The target was the DUF3168 domain-containing protein of Tenacibaculum soleae.

Target sequence: MFTEFSTQVNTDLRSVTNLTALLSKGVDGVRPLMAEAEDGDNLVVYRVKNNGLATKDYAQEWQLVVTCWATTYNTAVQIADAVIIGLLEYRKYRFVGGEPQFNEQGQIYTELIFNILK

Starting binder sequence: DDEDELDDDELRALMRYMSRRARRFLEASADGDDDDGSAARRAFLALARRIWRRASSKYRDSLYEFLEVLVQ

The predicted pose of the binder on its target:
Amino acid sequence: MFTEFSTQVNTDLRSVTNLTALLSKGVDGVRPLMAEAEDGDNLVVYRVKNNGLATKDYAQEWQLVVTCWATTYNTAVQIADAVIIGLLEYRKYRFVGGEPQFNEQGQIYTELIFNILK
Amino acid sequence: DDEDELDDDELRALMRYMSRRARRFLEASADGDDDDGSAARRAFLALARRIWRRASSKYRDSLYEFLEVLVQ
């Protein structure tokens, strides 16, 4: 289940042309788990996790966390918007929320959270 | 058809995201960041159109007015 969701997420994100066109490395800018921590490159990092709690209506709840890194705020939000638009087209992702954030070096990134539906 | 409509919780989450994003866009424009501001505005409008198309009809007019105010 975890590996299947991670593989599907990788495929789905790399298929969003408007997203990959914004990334410094194109489709290779879709990375699991860890960012390369330099240069202000434009990339997305994704992570699939189990919520740990089942709701009454679901056996399990799986989440996708996408972190959108860029060198400027405007580029970061363009990347985030492309992720949202692209993933909403698959109808297996439900948008939960998004938040622009700063790290201690002043780098700007946007964290997006989706629920993964079966 | 109905599989395309956003539920109320998802629409509310998207509206909250767009409100935060619109506020940051206004702040960036005040800093004189023209080229990035234009592209960011176009991306925001594309997202708004996608959300508007999938919003329940009872929310469409309110969403449109909300987005018009934020993107002026």
């Amino acid at each position: 289940m975890f590996t299947e969701f991670s593989t599907q997420v990788n495929t789905d994100l790399r298929s969003v042309t408007n997203l990959t066109a914004l990334l410094s490395k194109g489709v290779d800018g879709v990375r699991p788990l860890m960012a390369e921590a330099e240069d202000g490159d434009n990339l997305v990092v994704y992570r699939v996790k189990n919520n740990g709690l089942a709701t009454k209506d679901y056996a399990q709840e799986w989440q996708l966390v996408v972190t959108c890194w860029a060198t400027t705020y405007n580029t970061a939000v363009q990347i985030a918007d492309a992720v949202i638009i692209g993933l909403l087209e698959y109808r297996k992702y439900r948008f939960v929320g998004g938040e622009p954030q700063f790290n201690e070096q002043g780098q700007i990134y946007t964290e997006l959270i989706f629920n993964i539906l079966k | 058809d109905d599989e395309d409509e956003l539920d109320d919780d998802e629409l509310r989450a998207l509206m909250r995201y767009m409100s935060r994003r619109a506020r940051r866009f206004l702040e960036a424009s005040a800093d004189g960041d023209d080229d990035d501001g234009s592209a960011a505005r176009r991306a925001f409008l594309a997202l708004a159109r996608r959300i508007w198309r999938r919003a329940s009809s009872k929310y469409r007019d309110s969403l449109y007015e909300f987005l018009e105010v934020l993107v002026q």

All structures and binding outcomes here were computed, with no measurements behind them.

## Candidate 1

Valine was put in place of Arg50, in the binder's second helix. The starting design had no reliable pose from which to read contacts. The substitution seemed favorable to predicted binding, and the candidate became the parent sequence, the best so far and the basis for further changes. Val50 packed against target Ile85, which probably suited a compact hydrophobic neighbor better than a long, charged one.

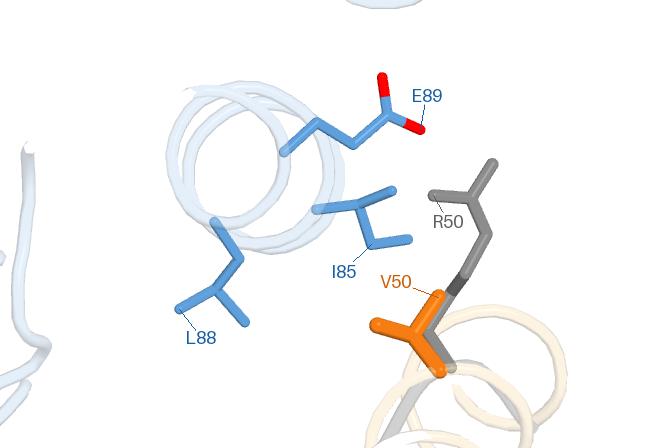
Valine in place of Arg50 near target Ile85, with the old side chain gray, the new orange and target residues blue. The close-ups each come from a single predicted structure, whose polar contacts are dashed; some don't hold up in repeat predictions, and the text doesn't count them.

## Candidate 2

Glutamine replaced Arg21, whose contacts included target Val77 and a salt bridge to Asp81, and phenylalanine replaced Ala43, which lay against target Gln78 and Asp81. Together they spared predicted affinity, and the parent sequence stayed. Gln21 hydrogen-bonded to Asp81, and Phe43 reached target Leu22 and Ala82, but Val50 left Ile85. Gains and losses may have cancelled.

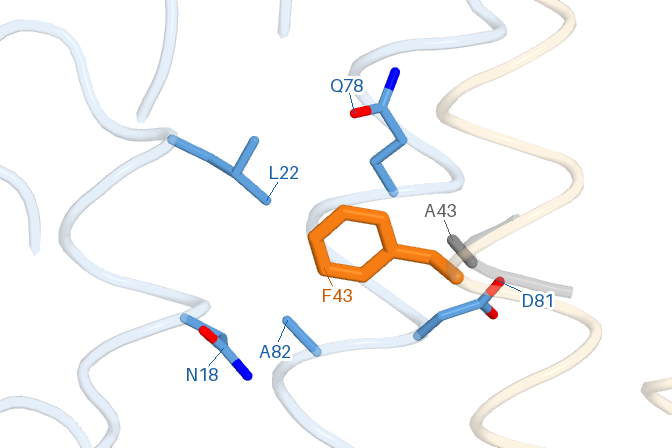
Phenylalanine in place of Ala43 near target Leu22, Gln78 and Ala82.

## Candidate 3

Lysine replaced Tyr17, phenylalanine Arg21, and glutamate Asp36. Tyr17 had packed against target Ile84, Phe95 and Gly98 and, like Arg21, bonded to Asp81; Asp36 had touched target Asn74. In the model, this looked like a far worse binder than the parent sequence and was dropped. No dependable pose emerged, perhaps because Lys17 put charge into a hydrophobic patch while Phe21 could not pair with Asp81.

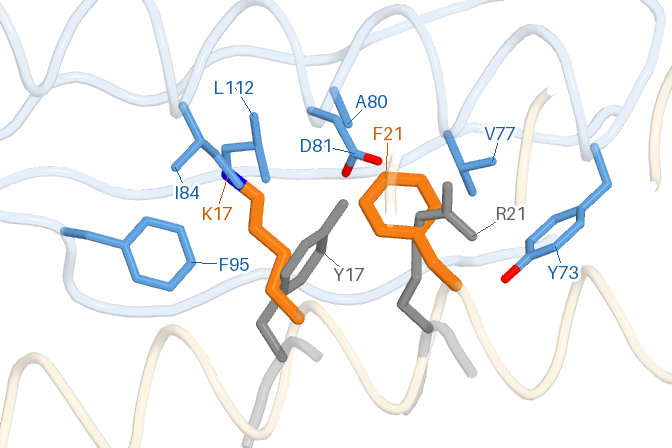
Lysine and phenylalanine in place of Tyr17 and Arg21, overlaid on the parent's pose near target Asp81, Ile84 and Phe95.

## Candidate 4

Tryptophan went in place of Phe25, which grazed target Tyr73 and Asn74, and valine in place of Leu26, which had no stable target contact. Predicted affinity increased, and both were kept. Neither gained contacts, although binder Asp9 now paired with target Arg94 and Asp36 hydrogen-bonded to target Gln78. The benefit may have come indirectly, through helix packing.

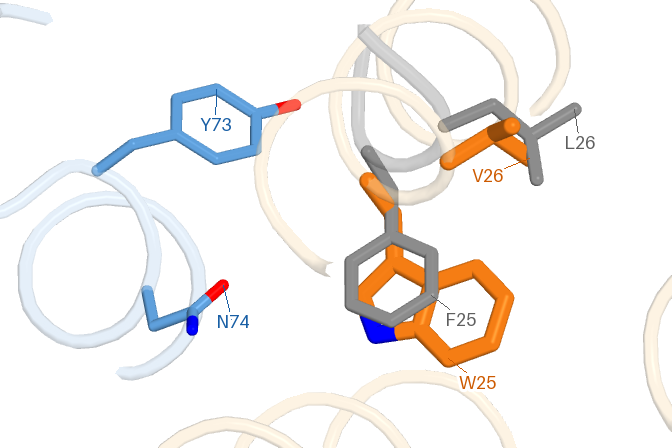
Tryptophan and valine in place of Phe25 and Leu26, with target Tyr73 and Asn74.

## Candidate 5

Histidine alone replaced Asp36, which hydrogen-bonded to target Asn74 and Gln78. The model returned impaired binding, so aspartate stayed. His36 only brushed Asn74, and salt bridges to target Arg91 and Arg94 disappeared elsewhere. The ring probably could not reproduce the carboxylate's hydrogen bonds.

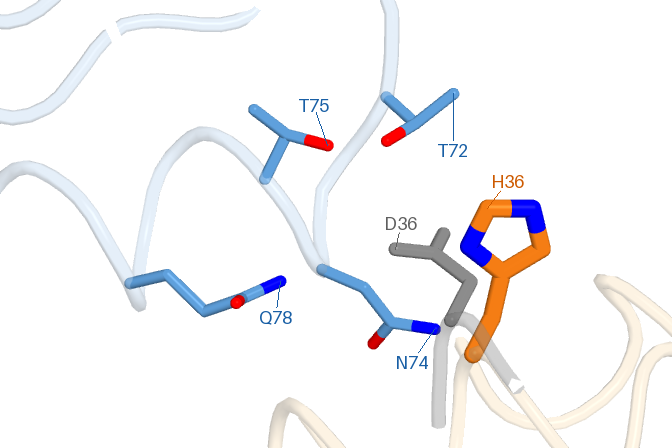
Histidine in place of Asp36 near target Asn74 and Gln78.

## Candidate 6

Glutamate replaced Asp36, the partner of target Asn74 and Gln78. Arginine replaced Ala46 and isoleucine Val50, which had respectively skimmed and packed against target Ile85. The combination appeared unfavorable to predicted binding and was set aside. Arg46 and Ile50 both met Ile85, but Glu36 made no hydrogen bonds and binder Leu47 lost target Ile84. Added bulk may have displaced the helix.

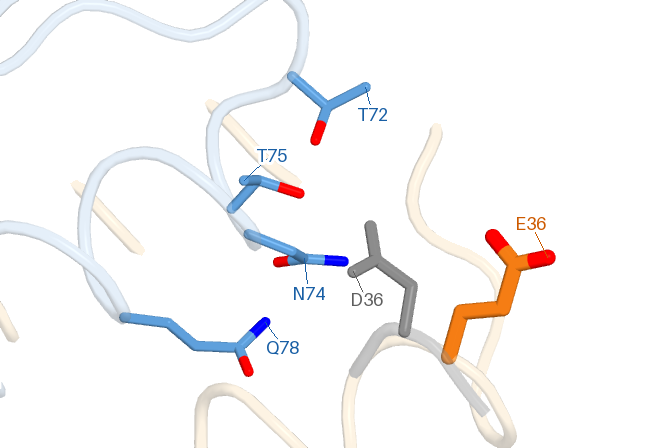
Glutamate in place of Asp36 near target Asn74 and Gln78.

## Candidate 7

Phenylalanine replaced Glu10, which lay against target Arg94 and hydrogen-bonded to the Phe95 backbone. Proline replaced Ala40, beside target Asn74, and methionine replaced Phe44, which had a backbone hydrogen bond with target Asp81. These substitutions severely compromised predicted affinity and were discarded. No credible pose remained. Losing the glutamate's hydrogen bond or putting proline inside a helix could each have been responsible.

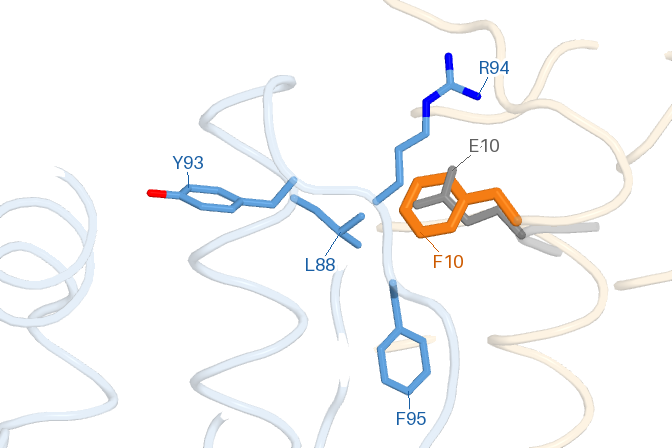
Phenylalanine in place of Glu10 near target Arg94 and Phe95.

## Candidate 8

Proline replaced Asp7, a loop residue salt-bridged to target Arg94. Leucine replaced Trp25, at the fringe of target Tyr73 and Asn74, and glutamine replaced Ala28, which rested on Tyr73. The variant looked like a better binder in the model and became the parent sequence. Pro7 packed against Arg94, Leu25 made no lasting contact, and Gln28 hydrogen-bonded to Asn74. That bond or a stiffer loop may have helped.

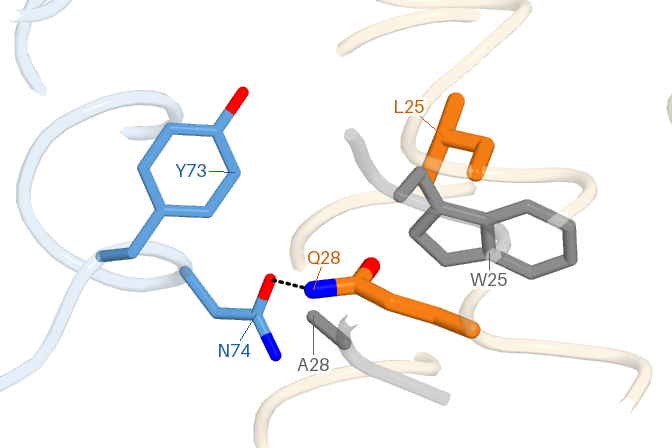
Glutamine and leucine in place of Ala28 and Trp25 near target Tyr73 and Asn74, with the old binder overlaid on the new pose.

## Candidate 9

Leucine went in place of Gly37, which grazed target Asn74, and arginine in place of Glu65, a third-helix residue without steady target contact. Computed affinity rose, and both were carried forward. The unchanged contacts offered no explanation, though leucine favors a helix more than glycine does and may have steadied the binder.

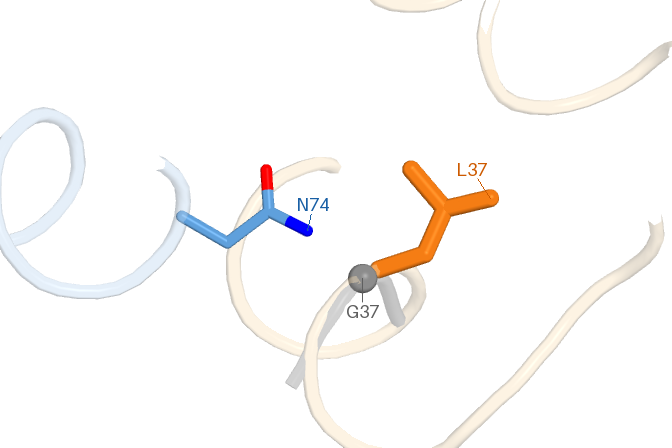
Leucine in place of Gly37 near target Asn74.

## Candidate 10

Glutamate replaced Asp36, and serines replaced Ala40 and Ala43. The first two old residues had touched target Asn74, the third target Gln78. The prediction was essentially unaltered binding, and the parent sequence stood. Glu36 now hydrogen-bonded to target Thr72 and Thr75, Ser40 to Asn74, and Ser43 to Asp81. These bonds may only have repaid the cost of stripping water from polar groups.

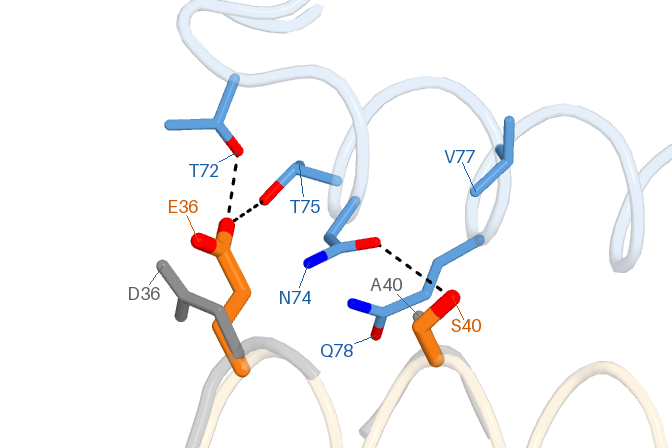
Glutamate and serine in place of Asp36 and Ala40 near target Thr72, Asn74 and Thr75.

## Candidate 11

Asparagine replaced Arg20, which bonded to the target's Gly98 backbone and formed a salt bridge with Glu99. Serine replaced Leu37, at the edge of target Asn74, and arginine replaced Ile51, which had no regular target contact. The set seemed highly unfavorable to predicted binding and was rejected. The model found no reliable pose. Asparagine probably lacked the reach and charge for Glu99, though the other substitutions could have disturbed the fold.

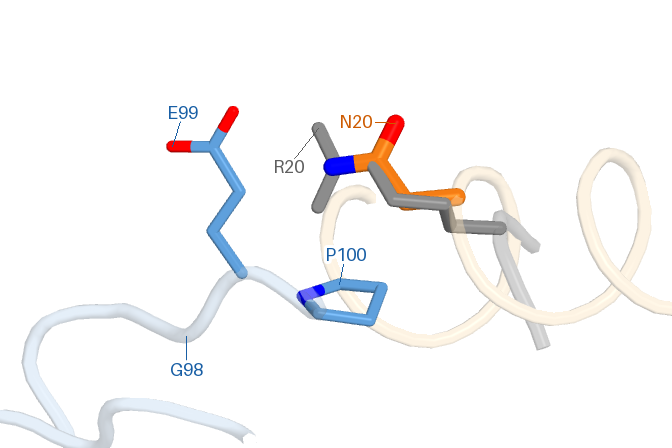
Asparagine in place of Arg20 near target Gly98 and Glu99.

## Candidate 12

Serine replaced Asp1 at the binder's amino terminus, while aspartate replaced Ser57 and leucine Phe66 in the third helix. None had steadily touched the target. The substitutions boosted predicted affinity, giving a new parent sequence. The new residues also stayed off the interface, so contacts did not account for the gain.

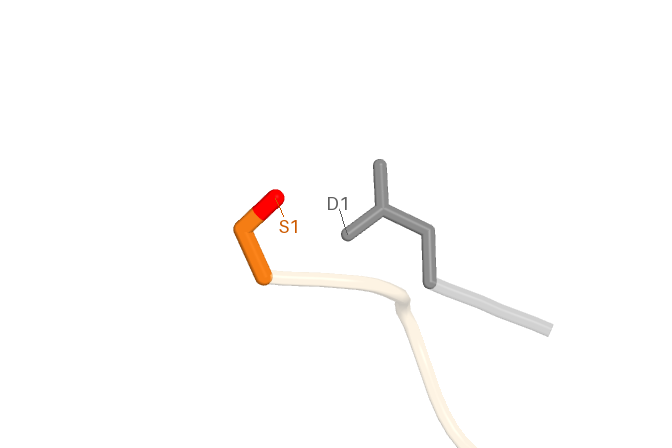
Serine in place of Asp1, with the old binder overlaid on the new pose and no target residue nearby.

## Candidate 13

Phenylalanine replaced Tyr17 and lysine replaced Arg21, the residues that offered target Asp81 a hydrogen bond and a salt bridge. The candidate looked like a much poorer binder in the model and was not kept. Phe17 retained the ring's packing and Lys21 the salt bridge, but Asp81 lost its hydrogen bonds with Tyr17 and Phe44. The tyrosine hydroxyl probably mattered, although lysine may have shared the blame.

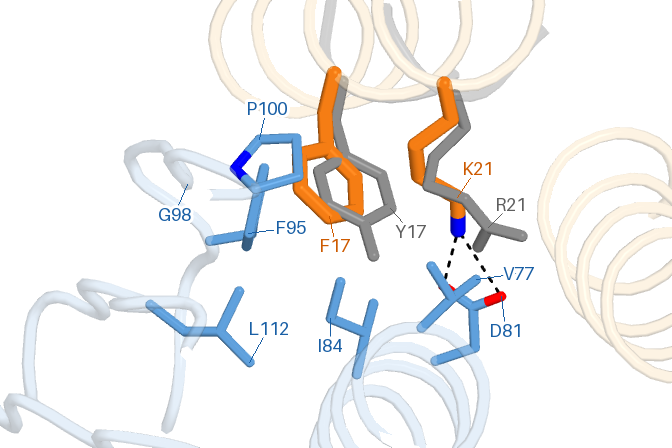
Phenylalanine and lysine in place of Tyr17 and Arg21 near target Asp81, Ile84 and Phe95.

## Candidate 14

Glutamines replaced Arg24, which lay on target Tyr73, and Arg54, which hydrogen-bonded to the target's Leu88 backbone. Isoleucine replaced Ala39, which skimmed target Gln78. Predicted affinity fell sharply, and the parent sequence remained. Gln24 hydrogen-bonded to Tyr73 and Ile39 packed against Gln78, but Gln54 missed Leu88, and binder Ala43 and Phe44 lost Asp81. The second helix may have slipped without its arginine anchor.

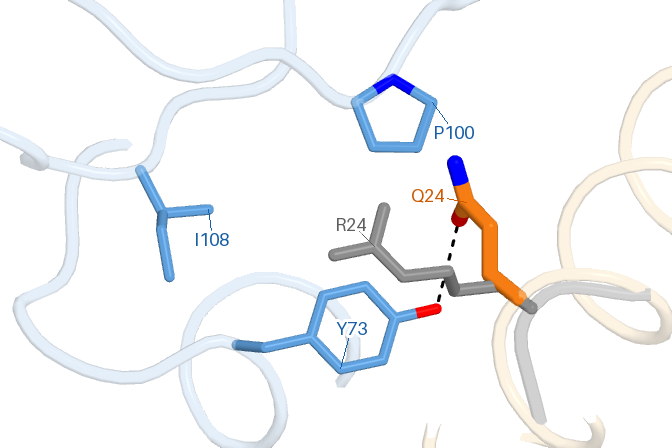
Glutamine in place of Arg24 near target Tyr73 and Pro100.

## Candidate 15

Methionine went in place of Leu6, which brushed target Leu88, and proline in place of Arg54, which bonded to that residue's backbone. The model returned greatly impaired binding, and neither was retained. Met6 behaved like leucine, whereas Pro54 lost contact and binder Phe44 and Leu47 parted from Asp81. This again suggested an anchoring role for Arg54, with proline possibly also distorting the helix.

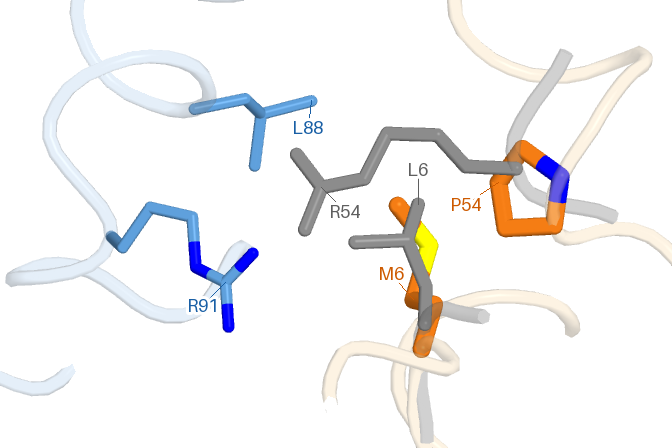
Methionine and proline in place of Leu6 and Arg54 near target Leu88 and Arg91.

## Candidate 16

Leucine replaced Ala13, which sat against target Phe95 and Val96. Aspartate replaced Tyr17, the partner of target Asp81, Ile84 and Phe95, and phenylalanine replaced Leu47, which touched target Asp81, Ile84 and Ile85. The combination appeared very unfavorable to predicted binding and was dropped. No trustworthy pose survived. Asp17 may have repelled Asp81, and the larger side chains may have crowded the interface.

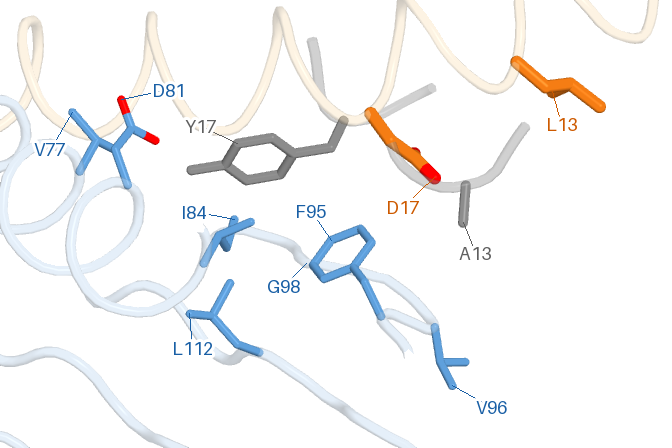
Aspartate and leucine in place of Tyr17 and Ala13, overlaid on the parent's pose near target Asp81, Phe95 and Val96.

## What the predictions favored

Candidate 12 was the best overall, with a confidently modelled interface and far better predicted binding than the start.

Final binder sequence: SDEDELPDDELRALMRYMSRRARRLVEQSADGDDDDLSAARRAFLALARVIWRRASDKYRDSLYRLLEVLVQ

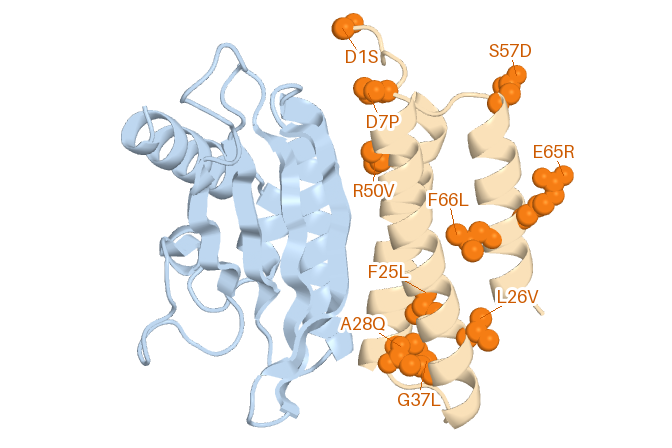
The final complex, with the target pale blue, the binder pale orange and substituted side chains as orange spheres.

The predictions favored hydrophobic packing by two binder helices against target Ile84, Ile85, Leu88 and Phe95. Small Ala13, aliphatic Leu14 and Leu47, the Tyr17 ring and compact Val50 supplied it, with Val50 the only improvement tested alone.

Polar contacts framed this patch. The Tyr17 hydroxyl and Arg21 met target Asp81, Arg20 paired with target Glu99, and Glu10 and Arg54 hydrogen-bonded to the target backbone at Phe95 and Leu88. Binder Gln28 and Asp36 supplied hydrogen bonds to target Asn74 and Thr72.

The predictions argued against histidine at binder position 36 and, from combined substitutions only, against replacing Glu10, Tyr17, Arg20 or Arg54, putting proline in the second helix, or enlarging Ala13 and Leu47. Extra contacts alone did not ensure better predicted binding.